# Editing a minibinder against a DUF2283 protein

The target was a DUF2283 domain-containing protein from Cyanophyceae.

Target sequence: MKIDFDSEVDAAYLQLDDAKIIESEEVVPGVIFDFNEHGGVVGVEILGMKKKDPRHLLSLKIPFHNPDERKAFESFLMEHALA

Starting binder sequence: QMSYELMVVSEKEYDELMEETQETMDKLEALLNEMDPKDPNLADYKEKLETAQAGVRRFDKFYREGKTGDAARNHAIVSGLRDYLRKYIAEILQ

Here is the predicted structure of the unmutated complex.
């Protein structure tokens, strides 16, 4: 999993897989799931990241492949929630 | 369905989305500035406005950097955010 954070625009992107994106859906305000052709979630976009409650972001049903991916996301939120 | 990597955002599509979304965000912002400060929905609408503003900046950055697939995907995202803002404006005006 790769996490990209653009602090200039306050947007984060979680790349879960390398597959091509064919569809995107806003699942809650400012959180977008990107889907491949098989309906798998390959990316998660978080707009207005610093303005969102990190507890709400952690409650999302993001389909991490393993617990280490979730821990990486938790660490990312802790790092940027204090900025 | 085509992958966003195969799509290109034209200059016309960029101009139209940027103009229409900015106009919609400005209208919502004006309504929120005149809203009752004690309205329990004010904070939620402000978050929705800030979300759209972030989306516009991300789209604009991808477009200007020539990241065509990322720009195409974010064009779709911002188009949806603009449509939601129009819905929020209608809710407030009721």
């Amino acid at each position: 999993m790769k996490i990209d954070f653009d602090s200039e625009v306050d947007a984060a992107y979680l790349q879960l897989d390398d597959a091509k994106i064919i569809e995107s859906e806003e699942v809650v305000p400012g959180v977008i799931f990107d889907f491949n052709e098989h309906g798998g979630v390959v990316g998660v976009e978080i707009l207005g990241m610093k303005k969102k409650d990190p507890r709400h972001l952690l409650s999302l049903k993001i389909p991490f492949h393993n617990p280490d991916e979730r821990k990486a996301f938790e660490s990312f939120l802790m790092e940027h929630a204090l900025a | 369905q085509m992958s966003y990597e195969l799509m290109v955002v034209s200059e016309k599509e960029y101009d139209e989305l940027m103009e229409e979304t900015q106009e919609t965000m400005d209208k919502l912002e004006a309504l929120l500035n005149e809203m009752d400060p004690k309205d329990p929905n004010l904070a939620d609408y402000k978050e929705k406005l800030e979300t759209a503003q972030a989306g516009v900046r991300r789209f604009d950055k991808f477009y200007r950097e020539g990241k065509t697939g990322d720009a195409a995907r974010n064009h779709a995202i911002v188009s949806g955010l603009r449509d939601y803002l129009r819905k929020y404006i209608a809710e407030i005006l009721q």

All structures and binding changes here were predicted by computer, not measured in the lab.

## Ile77 to Lys

In the starting binder, the first parent, Ile77 on helix 3 rested against the target's Ile32 and Glu45. Following its change to Lys, the complex was predicted to be less stable. No reliable binding pose emerged, possibly because a charged group sat poorly against the target's hydrophobic Ile32.

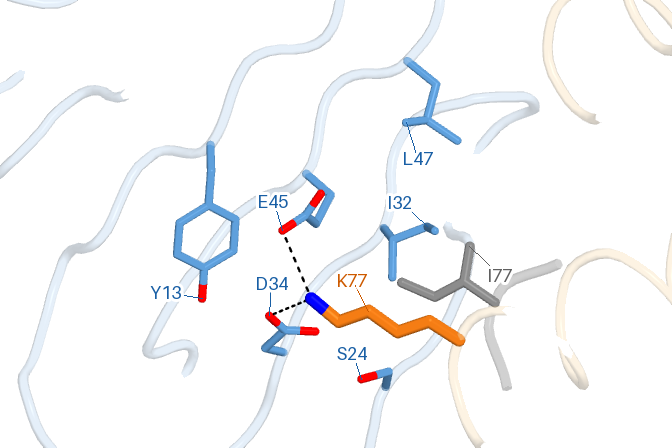
Ile77 to Lys, with the old side chain in gray, the new one in orange and target residues, including Ile32 and Glu45, in blue. In every panel, a dashed line is a polar contact in that particular model; the text goes by what most predictions agree on, which may be fewer bonds.

## Arg58 to Glu

Binder Arg58, on helix 2, touched the target's Ala11 and formed a salt bridge with its Glu45. When it became Glu, predicted binding suffered. The binder's placement was uncertain, but reversing the charge probably turned attraction into repulsion.

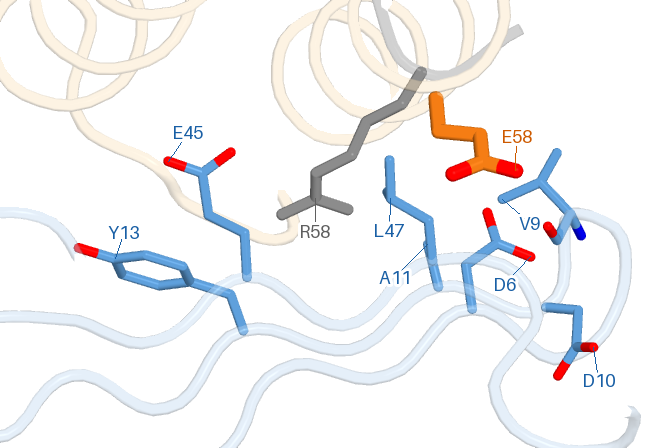
Arg58 to Glu near the target's Val9, Ala11 and Glu45.

## Tyr4 to His, Arg57 to Leu, Ile77 to Asn

The binder's loop residue Tyr4 lay along target Ile21, Ile22 and Glu23, while Arg57 met target Val9 and Ile77 met target Ile32 and Glu45. With His, Leu and Asn in their respective places, the modelled hold on the target loosened. There was no dependable pose to inspect. Lost nonpolar contact at position 77 may have contributed, though no edit could be singled out.

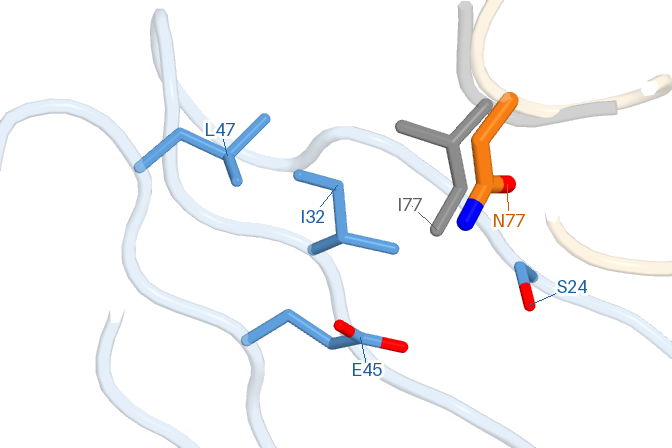
Ile77 to Asn, laid onto the parent's pose beside target Ile32 and Glu45.

## Arg58 to Lys

This design put Lys in place of binder Arg58, the partner of target Ala11 and Glu45. The computed complex was less stable, and its geometry unresolved. Positive charge alone seemed insufficient, suggesting that arginine's reach or its broad, hydrogen-bonding tip mattered.

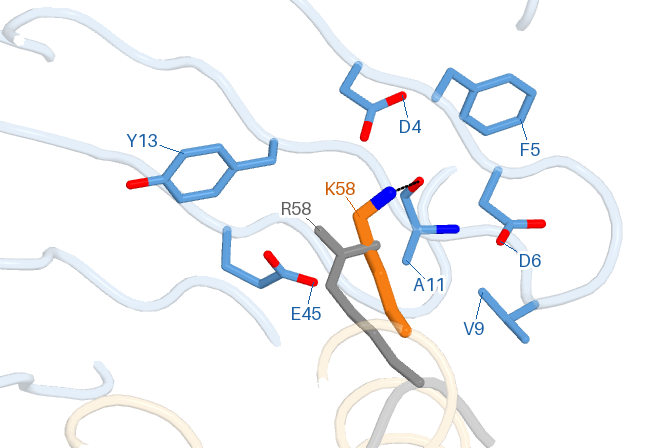
Arg58 to Lys among the target's Asp6, Ala11, Tyr13 and Glu45.

## Ile77 to Phe, Tyr84 to Arg

On binder helix 3, Ile77 contacted target Ile32 and Glu45, and Tyr84 leaned on target Glu26. With Phe at 77 and Arg at 84, predicted binding weakened, and no clear docking arrangement appeared. The Phe ring may have been too bulky, but its effect could not be separated from that of Arg84.

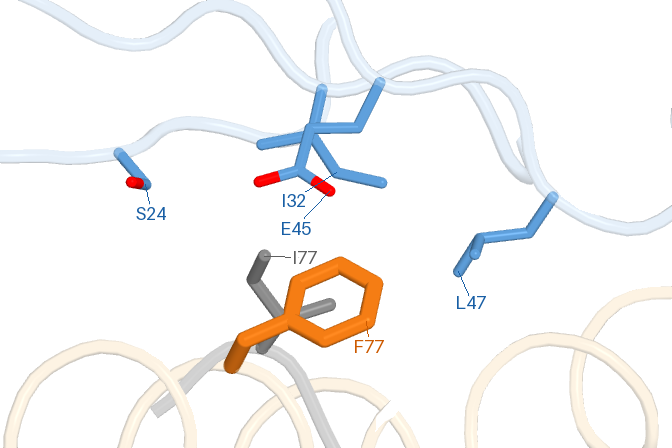
Ile77 to Phe, overlaid on the parent's pose near target Ser24, Ile32 and Glu45.

## Arg73 to Tyr

Arg73, also on binder helix 3, touched the target's Ile21 and made salt bridges with its Asp34 and Glu45. With Tyr there, the binder's predicted grip loosened. The pose was unreliable, but a neutral ring presumably could not replace a positive charge between those acids.

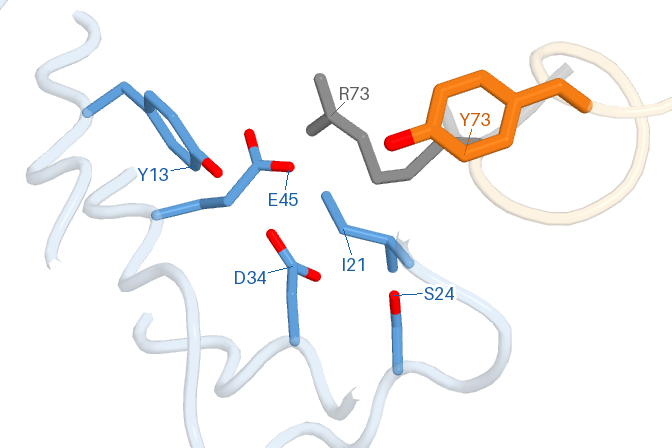
Arg73 to Tyr, placed on the parent's pose by target Ile21, Asp34 and Glu45.

## Ser3 to Tyr, Tyr14 to Phe

Binder Ser3 sat against target Lys20, whereas Tyr14, on helix 1, had no consistent target contact. Following their changes to Tyr and Phe respectively, the modelled complex was far more stable, and this design became the parent.

Tyr3 now lay against target Ile22. Binder Tyr4 gained contact with target Ser24 but lost its backbone hydrogen bond to target Ile21, and binder Arg58 added packing against target Glu45. Phe14 still made no steady contact, so any contribution from it was probably indirect, perhaps through the binder's own fold.

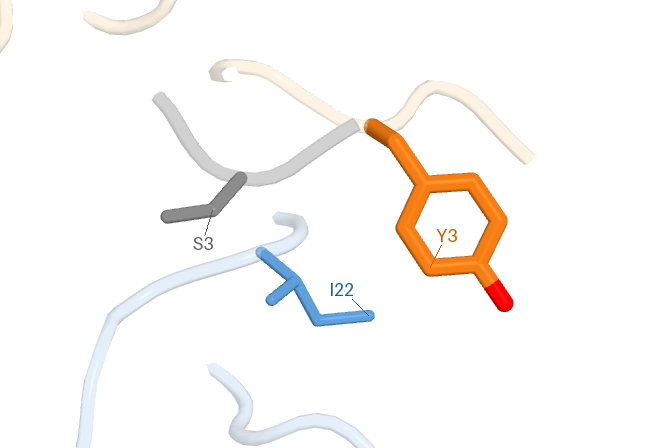
Ser3 to Tyr beside target Ile22, with the old binder laid onto the new pose.

## Tyr4 to Leu, Arg57 to Tyr

In the new parent, Tyr4 spanned target Ile21 through Ser24 and hydrogen-bonded to the Ser24 backbone, while Arg57 touched target Val9. With Leu at 4 and Tyr at 57, predicted binding suffered badly. No trustworthy pose remained. Leu lacks both the ring and the hydroxyl of Tyr4, a plausible cost, although either edit could have been responsible.

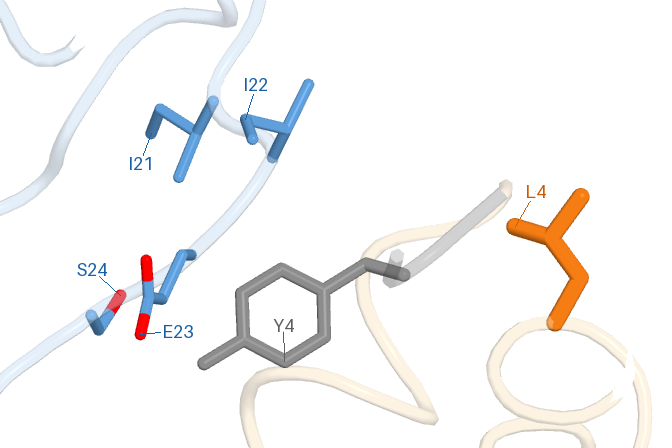
Tyr4 to Leu, laid onto the parent's pose along target Ile21 through Ser24.

## Glu50 to Tyr, Gly55 to Asn

On binder helix 2, Glu50 met target Lys51, and Gly55 grazed target Leu47. With Tyr at 50 and Asn at 55, the computed hold loosened sharply, and the binder found no definite position. Losing a complementary charge could have hurt, as could crowding where glycine had left room.

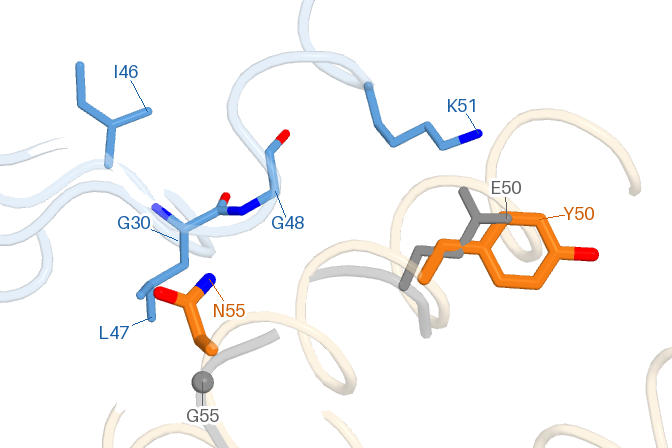
Gly55 to Asn and Glu50 to Tyr, overlaid on the parent's pose near target Leu47 and Lys51.

## Tyr88 to Asp

Tyr88, on binder helix 3, only brushed target Pro29. Following its change to Asp, the predicted complex was far less stable and had no settled pose. So light a contact did not explain the loss; the ring may have supported the binder's own structure.

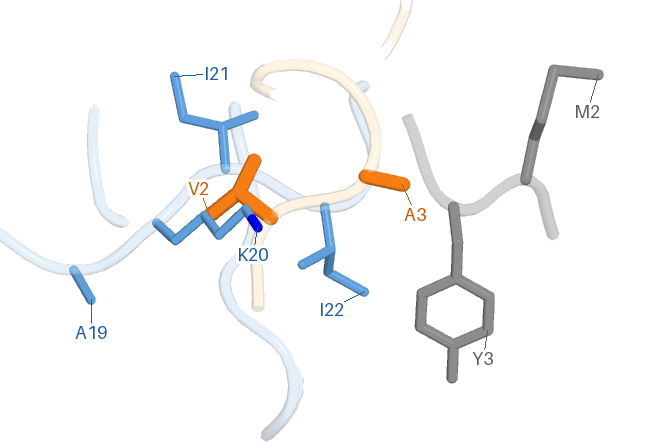
Tyr88 to Asp, placed on the parent's pose next to target Pro29.

## Met2 to Val, Tyr3 to Ala, Glu47 to Asp

Binder Met2 skimmed target Ile22 and Glu23, and Tyr3 rested on that same Ile22. Binder Glu47 touched the target's Lys51 and formed a salt bridge with its Lys52. When the three became Val, Ala and Asp respectively, predicted binding fell steeply, leaving no credible pose. Every side chain was shortened, so lost reach was a possible cause.

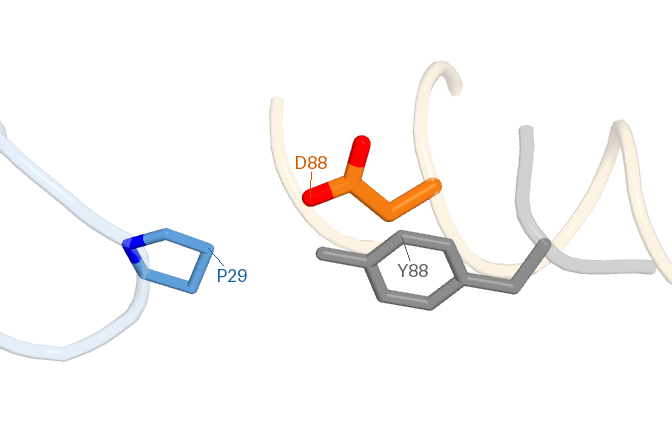
Met2 to Val and Tyr3 to Ala, laid onto the parent's pose near target Lys20 and Ile22.

## Tyr3 to Leu, Tyr4 to Lys, Arg58 to His

Binder Tyr3 and Tyr4 together covered target Ile21 through Ser24, while Arg58 touched target Val9 and Ala11 and paired with target Glu45. With Leu, Lys and His in their respective places, the modelled hold became much looser. The new contacts were uncertain. Losing Arg58 had already hurt on its own, making it a likely contributor.

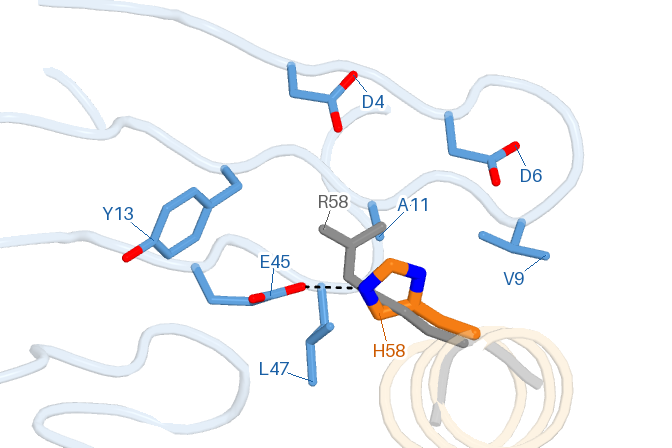
Arg58 to His near the target's Val9, Ala11 and Glu45.

## Tyr3 to Ser, Thr51 to Val, Tyr84 to Lys

Binder Tyr3 contacted target Ile22, and Tyr84 lightly touched target Glu26. Thr51, on binder helix 2, met the target's Leu47 and hydrogen-bonded to its Lys52. Following the edits to Ser3, Val51 and Lys84, the complex was predicted to be far more stable, and this design became the parent.

Val51 settled against target Pro29 and Gly30, and Lys84 formed a salt bridge with target Glu26. Ser3 made only glancing contacts, and binder Glu47 lost its bridge to target Lys52. Nonpolar packing and the new charge pair may both have helped, though neither was tested alone. Tyr3 was evidently dispensable in this combination.

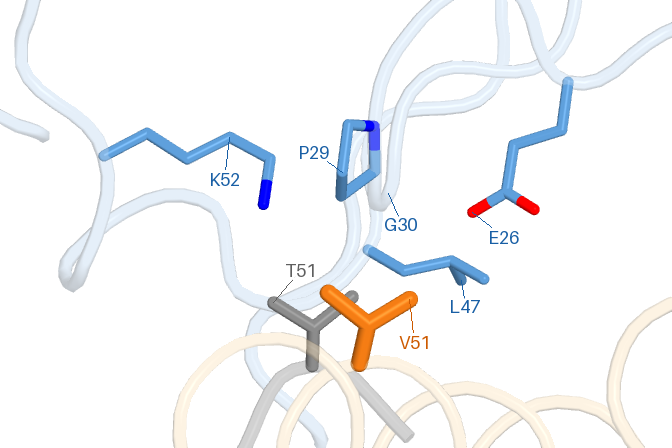
Thr51 to Val by the target's Pro29, Gly30, Leu47 and Lys52.

## Tyr4 to Asn, Ala54 to Ile, Phe59 to Lys

Binder Tyr4 held the target's Ile21 to Ser24 stretch, while on helix 2, Ala54 touched target Leu47 and Phe59 touched target Glu45. With Asn, Ile and Lys there respectively, predicted binding suffered greatly.

Asn4 had no lasting target contact, although Ile54 still met target Leu47 and Lys59 made a salt bridge with target Glu45. That bridge apparently could not offset the losses, of which the Tyr4 anchor was the most visible.

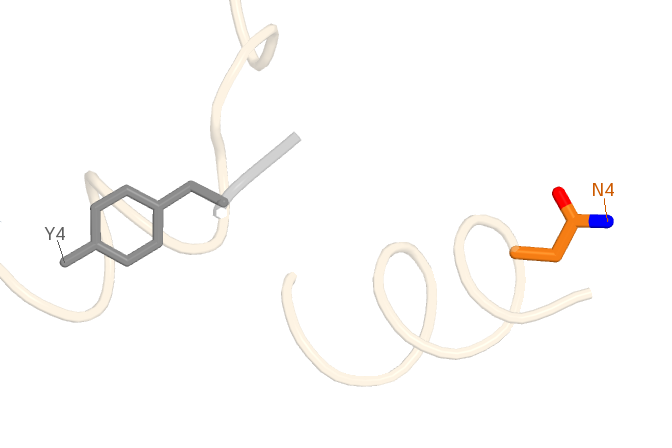
Tyr4 to Asn, with the old binder laid onto the new pose and no target residue close enough to draw.

## Glu5 to Leu, Val51 to Ala

The binder's loop residue Glu5 lay against target Lys20, and Val51 against target Pro29 and Gly30. With Leu at 5 and Ala at 51, the predicted hold was about unchanged, and the parent was kept.

Leu5 made no regular contact, Ala51 still reached target Pro29, and binder Lys61 picked up target Val9. This suggested that Glu5 was not essential and that a smaller nonpolar residue could serve at 51.

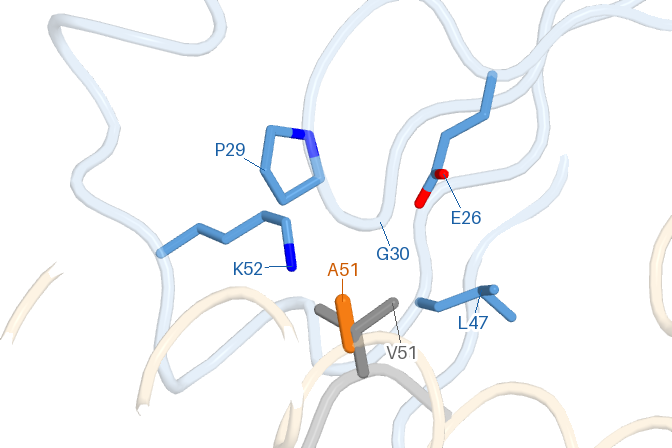
Val51 to Ala beside the target's Pro29 and Gly30.

## Glu50 to Asp

Binder Glu50 formed a salt bridge with target Lys51. Following its shortening to Asp, the computed complex was about equally stable, so the parent stayed. Asp50 preserved the bridge, suggesting that charge mattered more than length here.

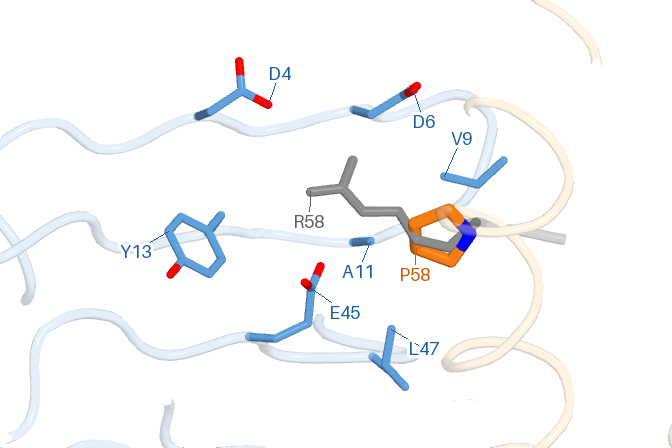
Glu50 to Asp next to the target's Lys51.

## Asn74 to Met

Asn74, on binder helix 3, had no persistent contact with the target. When it became Met, predicted binding improved greatly, and the edit was kept.

Met74 only brushed target Glu45 and Leu47. Binder Arg73 gained contact with target Tyr13, and binder Lys61 replaced Arg58 against target Val9, while binder Phe59 left target Glu45. These modest shifts did not fully explain the gain. A flexible, nonpolar side chain may have suited the space near target Leu47 better than a polar amide.

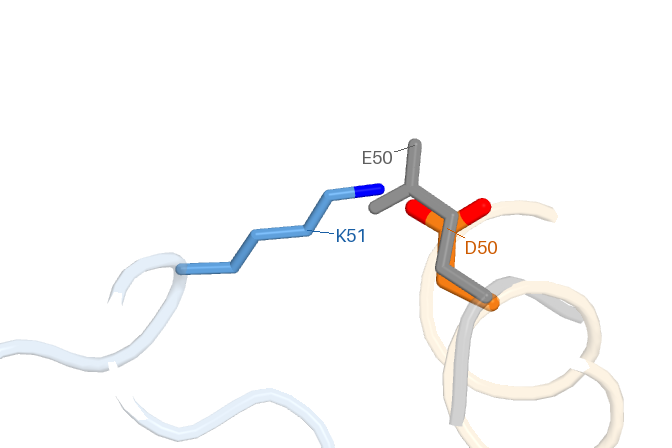

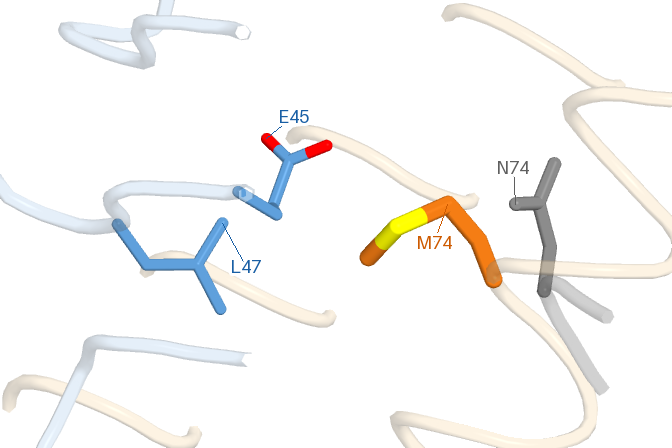

Asn74 to Met near the target's Glu45 and Leu47.

## The best design

The Asn74 to Met design ranked highest, with a confidently modelled interface and far better predicted binding than the start. It also carried Tyr14 to Phe, Thr51 to Val and Tyr84 to Lys, while position 3 had returned to Ser.

Final binder sequence: QMSYELMVVSEKEFDELMEETQETMDKLEALLNEMDPKDPNLADYKEKLEVAQAGVRRFDKFYREGKTGDAARMHAIVSGLRDKLRKYIAEILQ

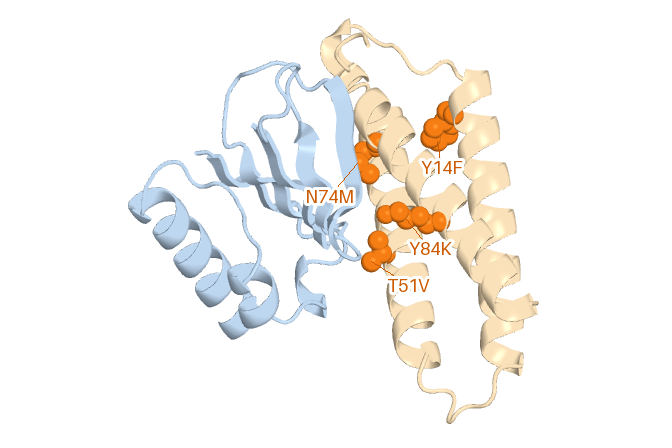
The final complex, with the target in pale blue, the binder in pale orange and the side chains that differ from the start as orange spheres.

## What this target wants from a binder

The predictions favored positive side chains facing the target's acids: Arg58 at target Glu45, Arg73 at target Asp34 and Glu45, Lys61 at target Asp6 and Glu8, and Lys84 at target Glu26. The evidence was strongest for the arginines, each of which was edited alone. Opposite target Lys51, either Glu or Asp served at binder position 50.

Around those charges, they favored Tyr4 along the target's Ile21 to Ser24 stretch, Ile77 against its Ile32, Met74 near its Leu47, and a small nonpolar residue at binder position 51 by its Pro29.

They argued against replacing binder Arg58, even with Lys, removing the charge at 73, or adding one at 77. Every design that lost Tyr4 also fared worse, though always alongside other edits. Binder Tyr88 was best left in place too, since swapping it for Asp carried a large predicted cost despite its faint contact with the target.